# Fitting a minibinder to the protease Prp

Prp is a cysteine protease from Bacillota that trims the precursor of a ribosomal protein. The site considered here is a mostly helical surface, with polar side chains beside a hydrophobic patch and a loop at one edge.

Target sequence: MITVTKTPGKLTVSGHAGYAERGKDIVCEAVTSQVQTLTASIGQLAHDKPVFSLSSGFYELSLEELGDKSLFLVSAFMVGMRLLQDGYPEHVKVI

The binder has 64 residues and meets Prp with two helices.

Starting binder: SDEDEALLEVAREAFEFYLRRLKELDEEDGDGDDDEERKRFKRAGLVQQIAVYAVIIKELEEES

Structure prediction before any mutation:
Amino acid sequence: MITVTKTPGKLTVSGHAGYAERGKDIVCEAVTSQVQTLTASIGQLAHDKPVFSLSSGFYELSLEELGDKSLFLVSAFMVGMRLLQDGYPEHVKVI
Amino acid sequence: SDEDEALLEVAREAFEFYLRRLKELDEEDGDGDDDEERKRFKRAGLVQQIAVYAVIIKELEEES
């Protein structure tokens, strides 16, 4: 299961850390694609410099230095994750 | 407002950015049953984001 958590200072997407199963692999790959797309959009569309970490089963983005456009993109990402949770509740959880 | 116009521009760019990613996914050579399941899950996430931005754009256009 992948867990998506947002606090005022950071966005964290975690799961798959030592739980590598076929079903969890496909969820991790899909979410990784979307966090990479979000990160790229912050740089390319909002023109901020995202500060982030990405490793196997873990993504963390600092929100402290992001402008309004970037925070808007993050908010839209969170809406998308809630919709993904609704469609795939055994794979994605938004806290 | 000027801030709403700036967000509308970003939302339109993000909509097209996610749409491009969806088209790239659809053009990938995925021939196995495992590849189809991976594509379906990735597709669902991209479609959800595209729909999110479409709603945001509609709401911002109605306010301007």
């Amino acid at each position: 299961m992948i867990t998506v958590t947002k606090t005022p200072g950071k966005l964290t997407v975690s799961g798959h850390a030592g739980y590598a199963e076929r079903g969890k692999d496909i969820v991790c790959e899909a979410v990784t694609s979307q966090v990479q797309t979000l990160t790229a959009s912050i740089g390319q569309l909002a023109h901020d410099k995202p500060v982030f970490s990405l490793s196997s089963g873990f993504y963390e983005l600092s929100l402290e230095e992001l402008g309004d456009k970037s925070l808007f993109l993050v908010s839209a990402f969170m809406v998308g994750m809630r919709l993904l949770q609704d469609g795939y509740p055994e794979h994605v959880k938004v806290i | 407002s000027d801030e709403d116009e700036a967000l509308l521009e970003v939302a339109r760019e993000a909509f097209e950015f996610y749409l491009r990613r969806l088209k790239e996914l659809d053009e990938e050579d995925g021939d196995g049953d495992d590849d189809e399941e991976r594509k379906r899950f990735k597709r669902a996430g991209l479609v959800q984001q595209i729909a999110v931005y479409a709603v945001i754009i509609k709401e911002l256009e109605e306010e301007s």

All structures and binding effects described here are computed predictions, with no measurements behind them. Each mutant is made from the running best and compared with it, and every change is in the binder.

## The two helices and the rim of the site

Q: What does A6W+A11Q+A44M+Q49W do to the strength of the complex?

A: It is predicted to weaken it greatly. In the starting binder, A6 grazes target K69, A11 rests on target F72, A44 meets target Y88, and Q49 hydrogen-bonds to the target backbone at A76 and G80. All four side chains grow, so crowding is plausible, but the mutant cannot be placed reliably and its contacts are unknown.

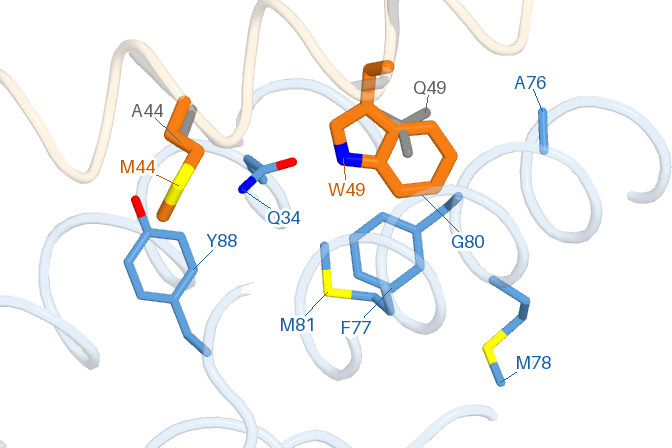
Q49W and A44M are laid onto the earlier pose near target A76, G80 and Y88, with old side chains gray, new ones orange and target residues blue. The close-ups each come from a single predicted structure, whose polar contacts are dashed; the description keeps to bonds found in a majority of the models.

Q: Does S1D+Y18L+R38G+K42L retain, exceed or fall short of the binding of the running best?

A: It falls short in the prediction. R38G removes a salt bridge to target E29 and most of the contact with target I26. The new leucines still touch target T37 and A30, and position 1 stays unengaged. Binder F17 also loses target S41 and Q44, so the cost may be spread over both helices.

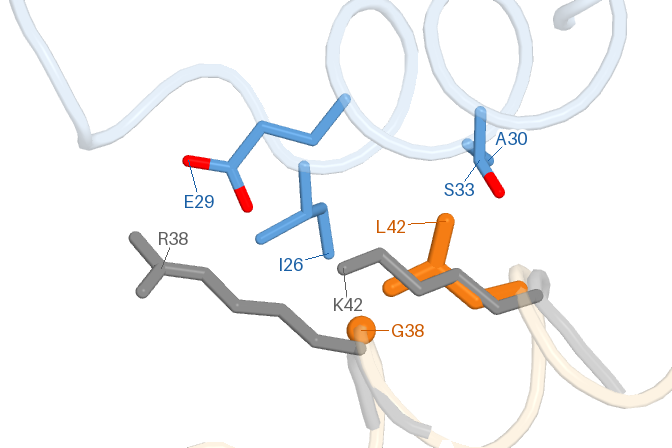
K42L and R38G are shown with target I26, E29, A30 and S33.

Q: Is F41G expected to be affinity-enhancing or affinity-reducing?

A: It is expected to be strongly enhancing. Binder F41 lies against target I26, V27 and Y88, whereas glycine makes a backbone-to-backbone hydrogen bond with target A30. Binder K42 and G45 gain backbone hydrogen bonds to target S33 and Q34, although the salt bridge to target E29 goes. The ring probably acts as a wedge, and removing it lets the helix settle closer. This mutant becomes the running best.

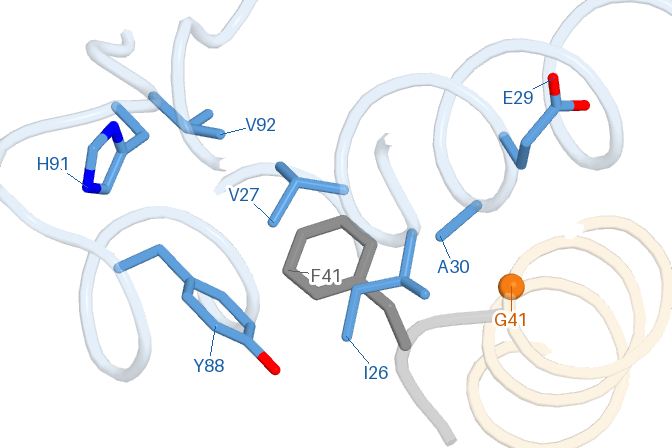
F41G is shown with target I26, V27, A30 and Y88.

Q: With K39R, is binding to the target tightened or loosened?

A: Seemingly neither, as modelled. Neither positively charged side chain makes lasting contact with Prp, and the loss of two packing contacts nearby has little apparent cost. The running best keeps K39.

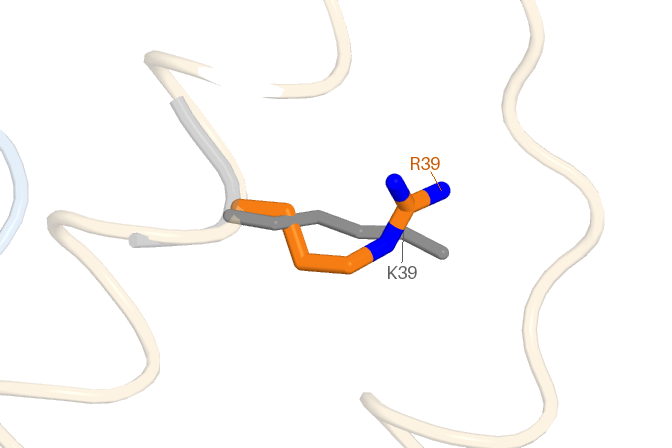
K39R is shown with no target residue near enough to draw.

Q: What does L7E+A11I+D34E+E37Y do to the strength of the complex?

A: It sharply weakens the modelled complex. D34E trades a salt bridge with target K24 for contact with target G23, while the new tyrosine leans on that lysine. Binder positions 7 and 11 still touch target F72, but binder V10 no longer does. Placing a charge against that hydrophobic ring may be costly, though no change is tested alone.

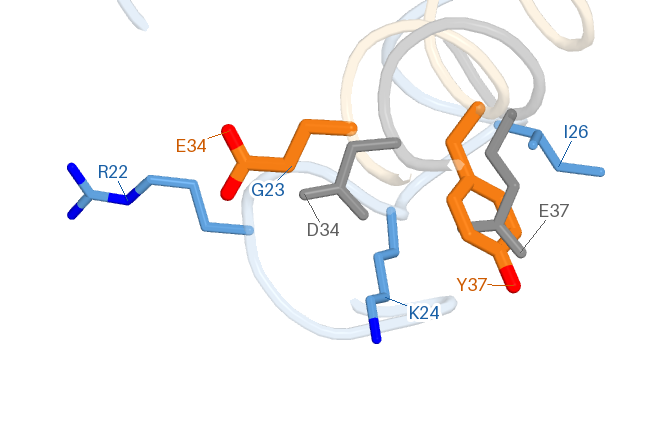
E37Y and D34E are shown with target R22, G23, K24 and I26.

## Along the target helices and the neighboring loop

Q: Does D4T+F17L+E37A+I56L retain, exceed or fall short of the running best's binding?

A: It is predicted to exceed it. Binder L17 keeps target T37, S41 and L45 while giving up A40 and Q44. Binder A37 settles against target K24, binder L56 reaches target A76 as well as F72, and position 4 remains free. Binder R21 also gains a hydrogen bond to target T37. The fit may be snugger overall, but the credit cannot be divided. All four changes enter the running best.

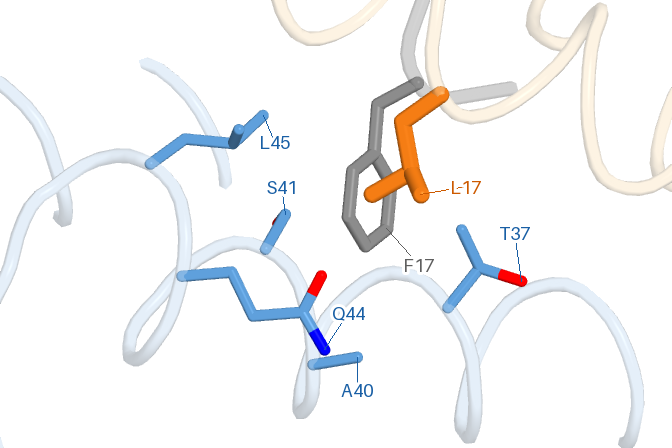
F17L is shown with target T37, A40, S41, Q44 and L45.

Q: Is D33E expected to enhance or reduce affinity?

A: It is expected to do neither. The aspartate only brushes target K24, and glutamate keeps the charge without finding a steady partner. The change is not kept.

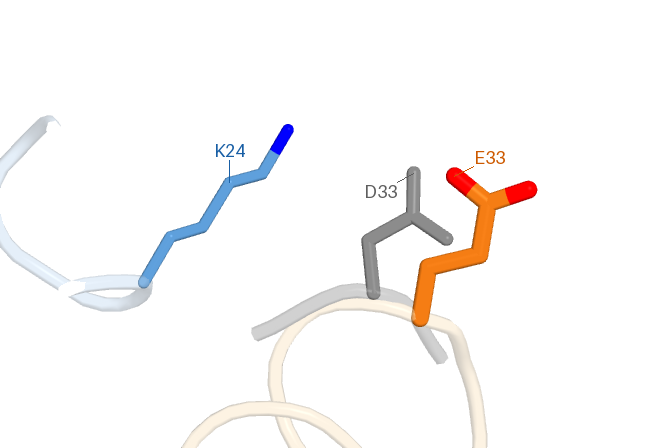
D33E is shown beside target K24.

Q: With L7D+R20Y+R38F+L46V, is binding tightened or loosened?

A: Loosened, by the look of the prediction. Binder D7 still touches target F72, and binder F38 still meets target E29, while positions 20 and 46 offer little contact before or after. Binder V10 and R21 lose packing against target L45 and T37, respectively. An acid beside the target's aromatic ring is again a suspect, without being isolated.

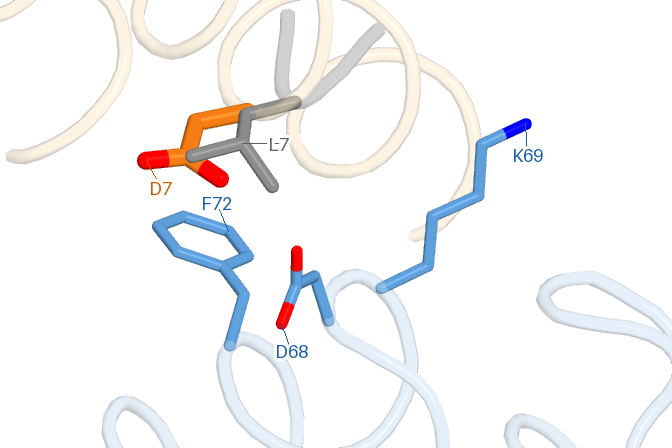
L7D is shown with target D68, K69 and F72.

Q: What does L17F+Y18N+G30A+Q48L do to the strength of the complex?

A: Nothing notable is predicted. Binder F17 regains target A40 and Q44, while binder N18 only skims target Q34 and T37. Binder L48 keeps the packing on target G80, L83 and L84 but cannot hydrogen-bond to Q34, and binder position 30 stays clear of Prp. Gains and losses may cancel, and the running best stands.

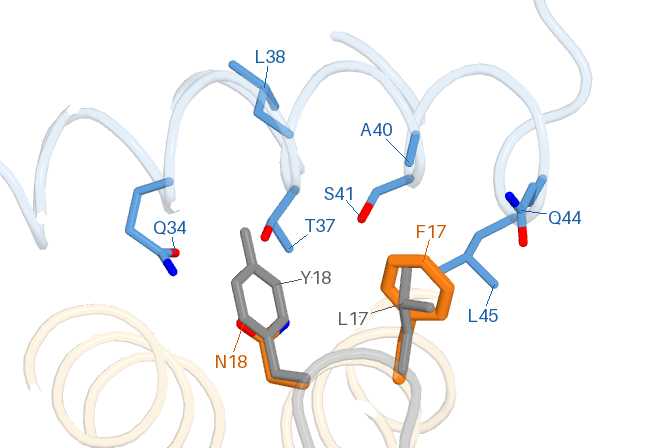
L17F and Y18N are shown with target Q34, T37, A40, Q44 and L45.

Q: Does L46G retain, exceed or fall short of the running best's binding?

A: It retains the predicted binding, and is not adopted. Glycine drops the leucine's faint contacts with target S33 and T37. Binder G41, K42 and Q49 each lose a hydrogen bond, while binder Q48 gains one to target G80. This suggests that the benefit of F41G owes more to removing bulk than to any single bond.

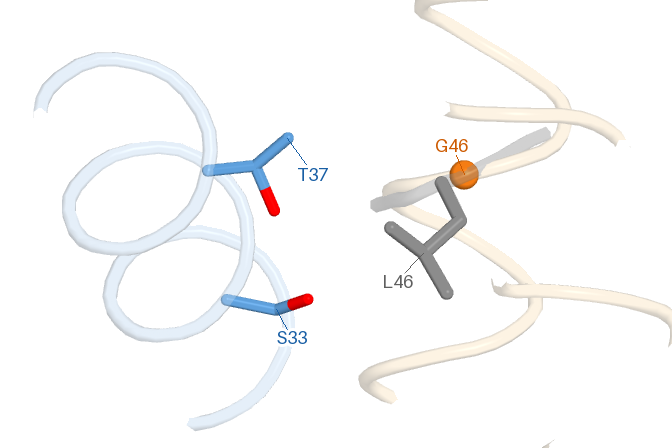
L46G is shown with target S33 and T37.

## The hydrophobic patch and the edges of the interface

Q: Is L7Y expected to be affinity-enhancing or affinity-reducing?

A: Neither effect is expected. Tyrosine keeps the leucine's contact with target F72 and adds target D68, while binder L56 slips off the phenylalanine. An uncharged ring seems acceptable here, but the running best keeps L7.

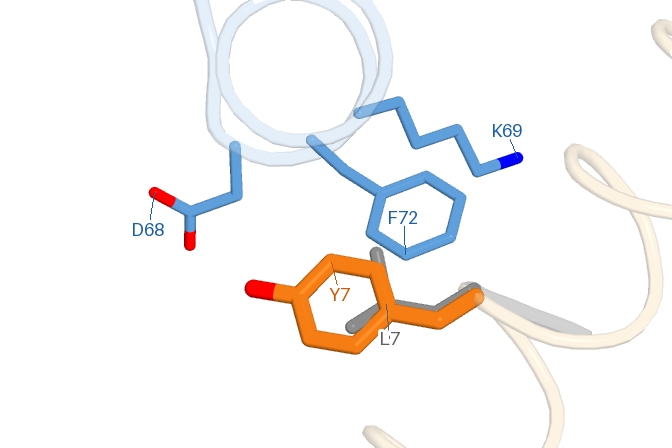
L7Y is shown with target D68, K69 and F72.

Q: With A14M+D33N+K42L+Q49W, is binding tightened or loosened?

A: Loosened considerably, according to the model. Binder M14 packs against target S41, L45 and L73, where alanine made little contact. Binder W49 spreads over target Q34, A76, F77 and G80, but lacks the glutamine's hydrogen bond to the A76 backbone. K42L loses the hold on target S33, and D33N a glancing contact with target K24. The extra bulk may prop the helices away, since binder V10 and L17 also lose packing.

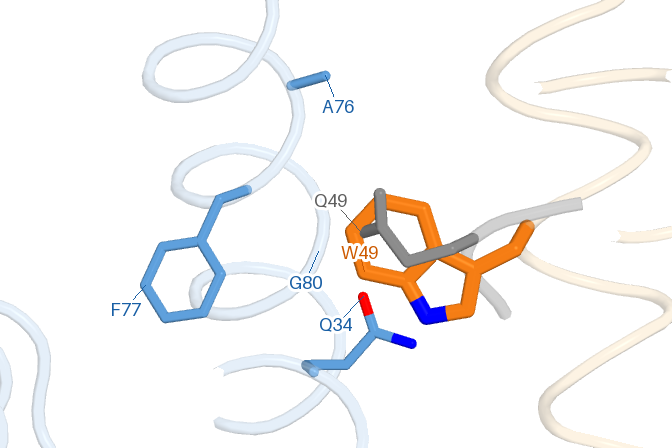
Q49W is shown with target Q34, A76, F77 and G80.

Q: What does A37F do to the strength of the complex?

A: The computed strength hardly moves. The ring keeps the alanine's contact with target K24 and adds target I26, while binder Q49 loses its hydrogen bond to target Q34. Extra surface at this edge seems to buy little, and alanine stays.

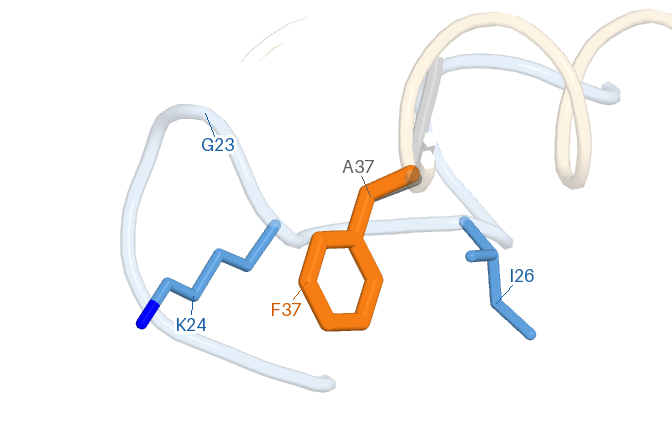
A37F is shown with target G23, K24 and I26.

Q: Does L56F retain, exceed or fall short of the running best's binding?

A: It is predicted to retain it. Phenylalanine covers target F72 and A76 as leucine does, and also reaches V79. Leucine apparently supplies enough hydrophobic surface already, and it remains in the running best.

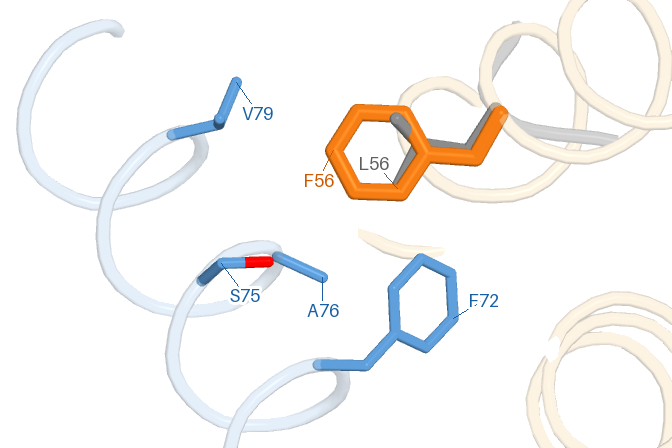
L56F is shown with target F72, S75, A76 and V79.

## Around target T37 and A76

Q: Is Y18S expected to enhance or reduce affinity?

A: It is expected to reduce it. Tyrosine lies against target T37, which serine scarcely reaches, and binder L17 and R21 lose their packing there too, despite new contacts elsewhere. The ring probably helps hold this cluster together. Asparagine is tolerated in the earlier mutant, perhaps because the accompanying L17F or another change compensates. The running best keeps Y18.

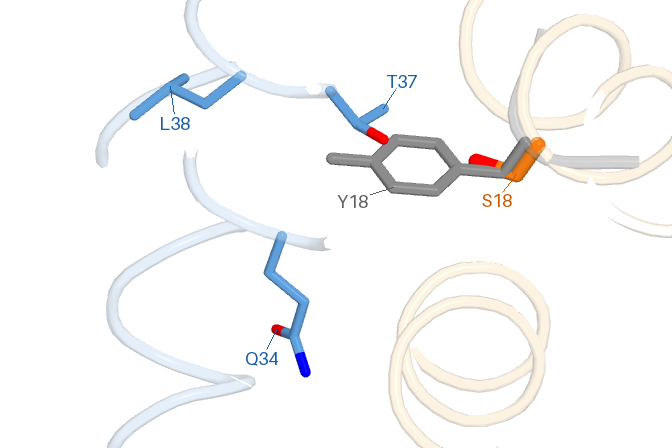
Y18S is shown with target Q34, T37 and L38.

Q: With Y53F, is binding tightened or loosened?

A: Seemingly neither, in the prediction. Both rings sit against target L73 and A76, so the hydroxyl appears dispensable. The change is not carried forward.

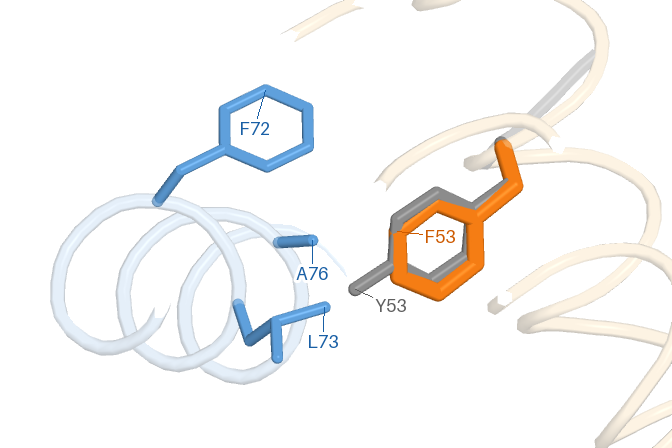
Y53F is shown with target F72, L73 and A76.

Q: What does Y18T+Q48I+Q49M+Y53F do to the strength of the complex?

A: It is predicted to weaken it. Binder T18 loses touch with target T37. Binder I48 and M49 keep much of the glutamines' packing, but cannot reproduce their hydrogen bonds to target Q34 and the A76 backbone. Since Y53F alone is neutral, the cost probably lies among the other three changes.

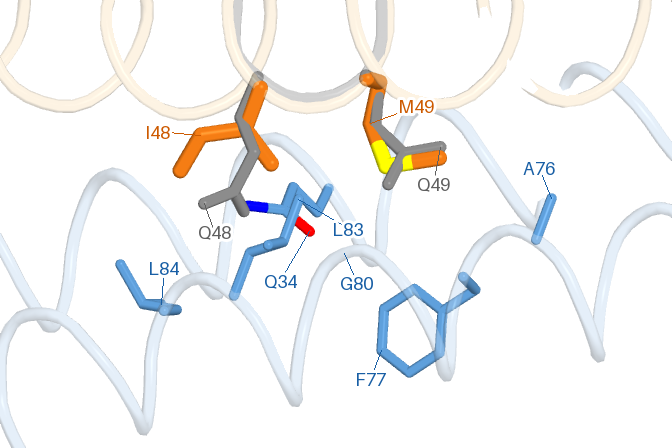
Q48I and Q49M are shown with target Q34, A76, G80, L83 and L84.

## The whole interface

The best design overall carries F41G and D4T+F17L+E37A+I56L, and its predicted binding is far better than that of the start.

Final binder: SDETEALLEVAREAFELYLRRLKELDEEDGDGDDDEARKRGKRAGLVQQIAVYAVLIKELEEES

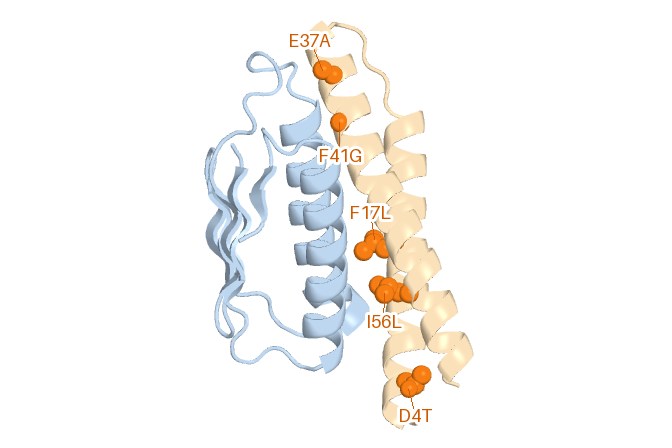
The final complex is shown with the target pale blue, the binder pale orange and the side chains that differ from the start as orange spheres.

The predictions most clearly favor glycine over a bulky ring at binder position 41, where the second helix approaches target A30. On the first helix, they favor binder L17, Y18 and R21 gathered around target T37, with the best evidence for a large side chain at 18.

The target's hydrophobic patch, including F72, L73, A76 and V79, is covered by binder L7, V10, A11, V52, Y53, L56 and L60. Nonpolar or aromatic side chains suit it in these models, though larger rings at binder positions 7 and 56 add nothing notable. Next to the patch, binder Q48 and Q49 combine packing with hydrogen bonds. Leucine at 48 is tolerated in one combination, whereas every mutant that replaces Q49 fares worse.

The predictions argue against shrinking binder Y18 on its own. More tentatively, because these changes appear only alongside others, they also argue against an acid at binder position 7, leucine at 42, and tryptophan or methionine at 49.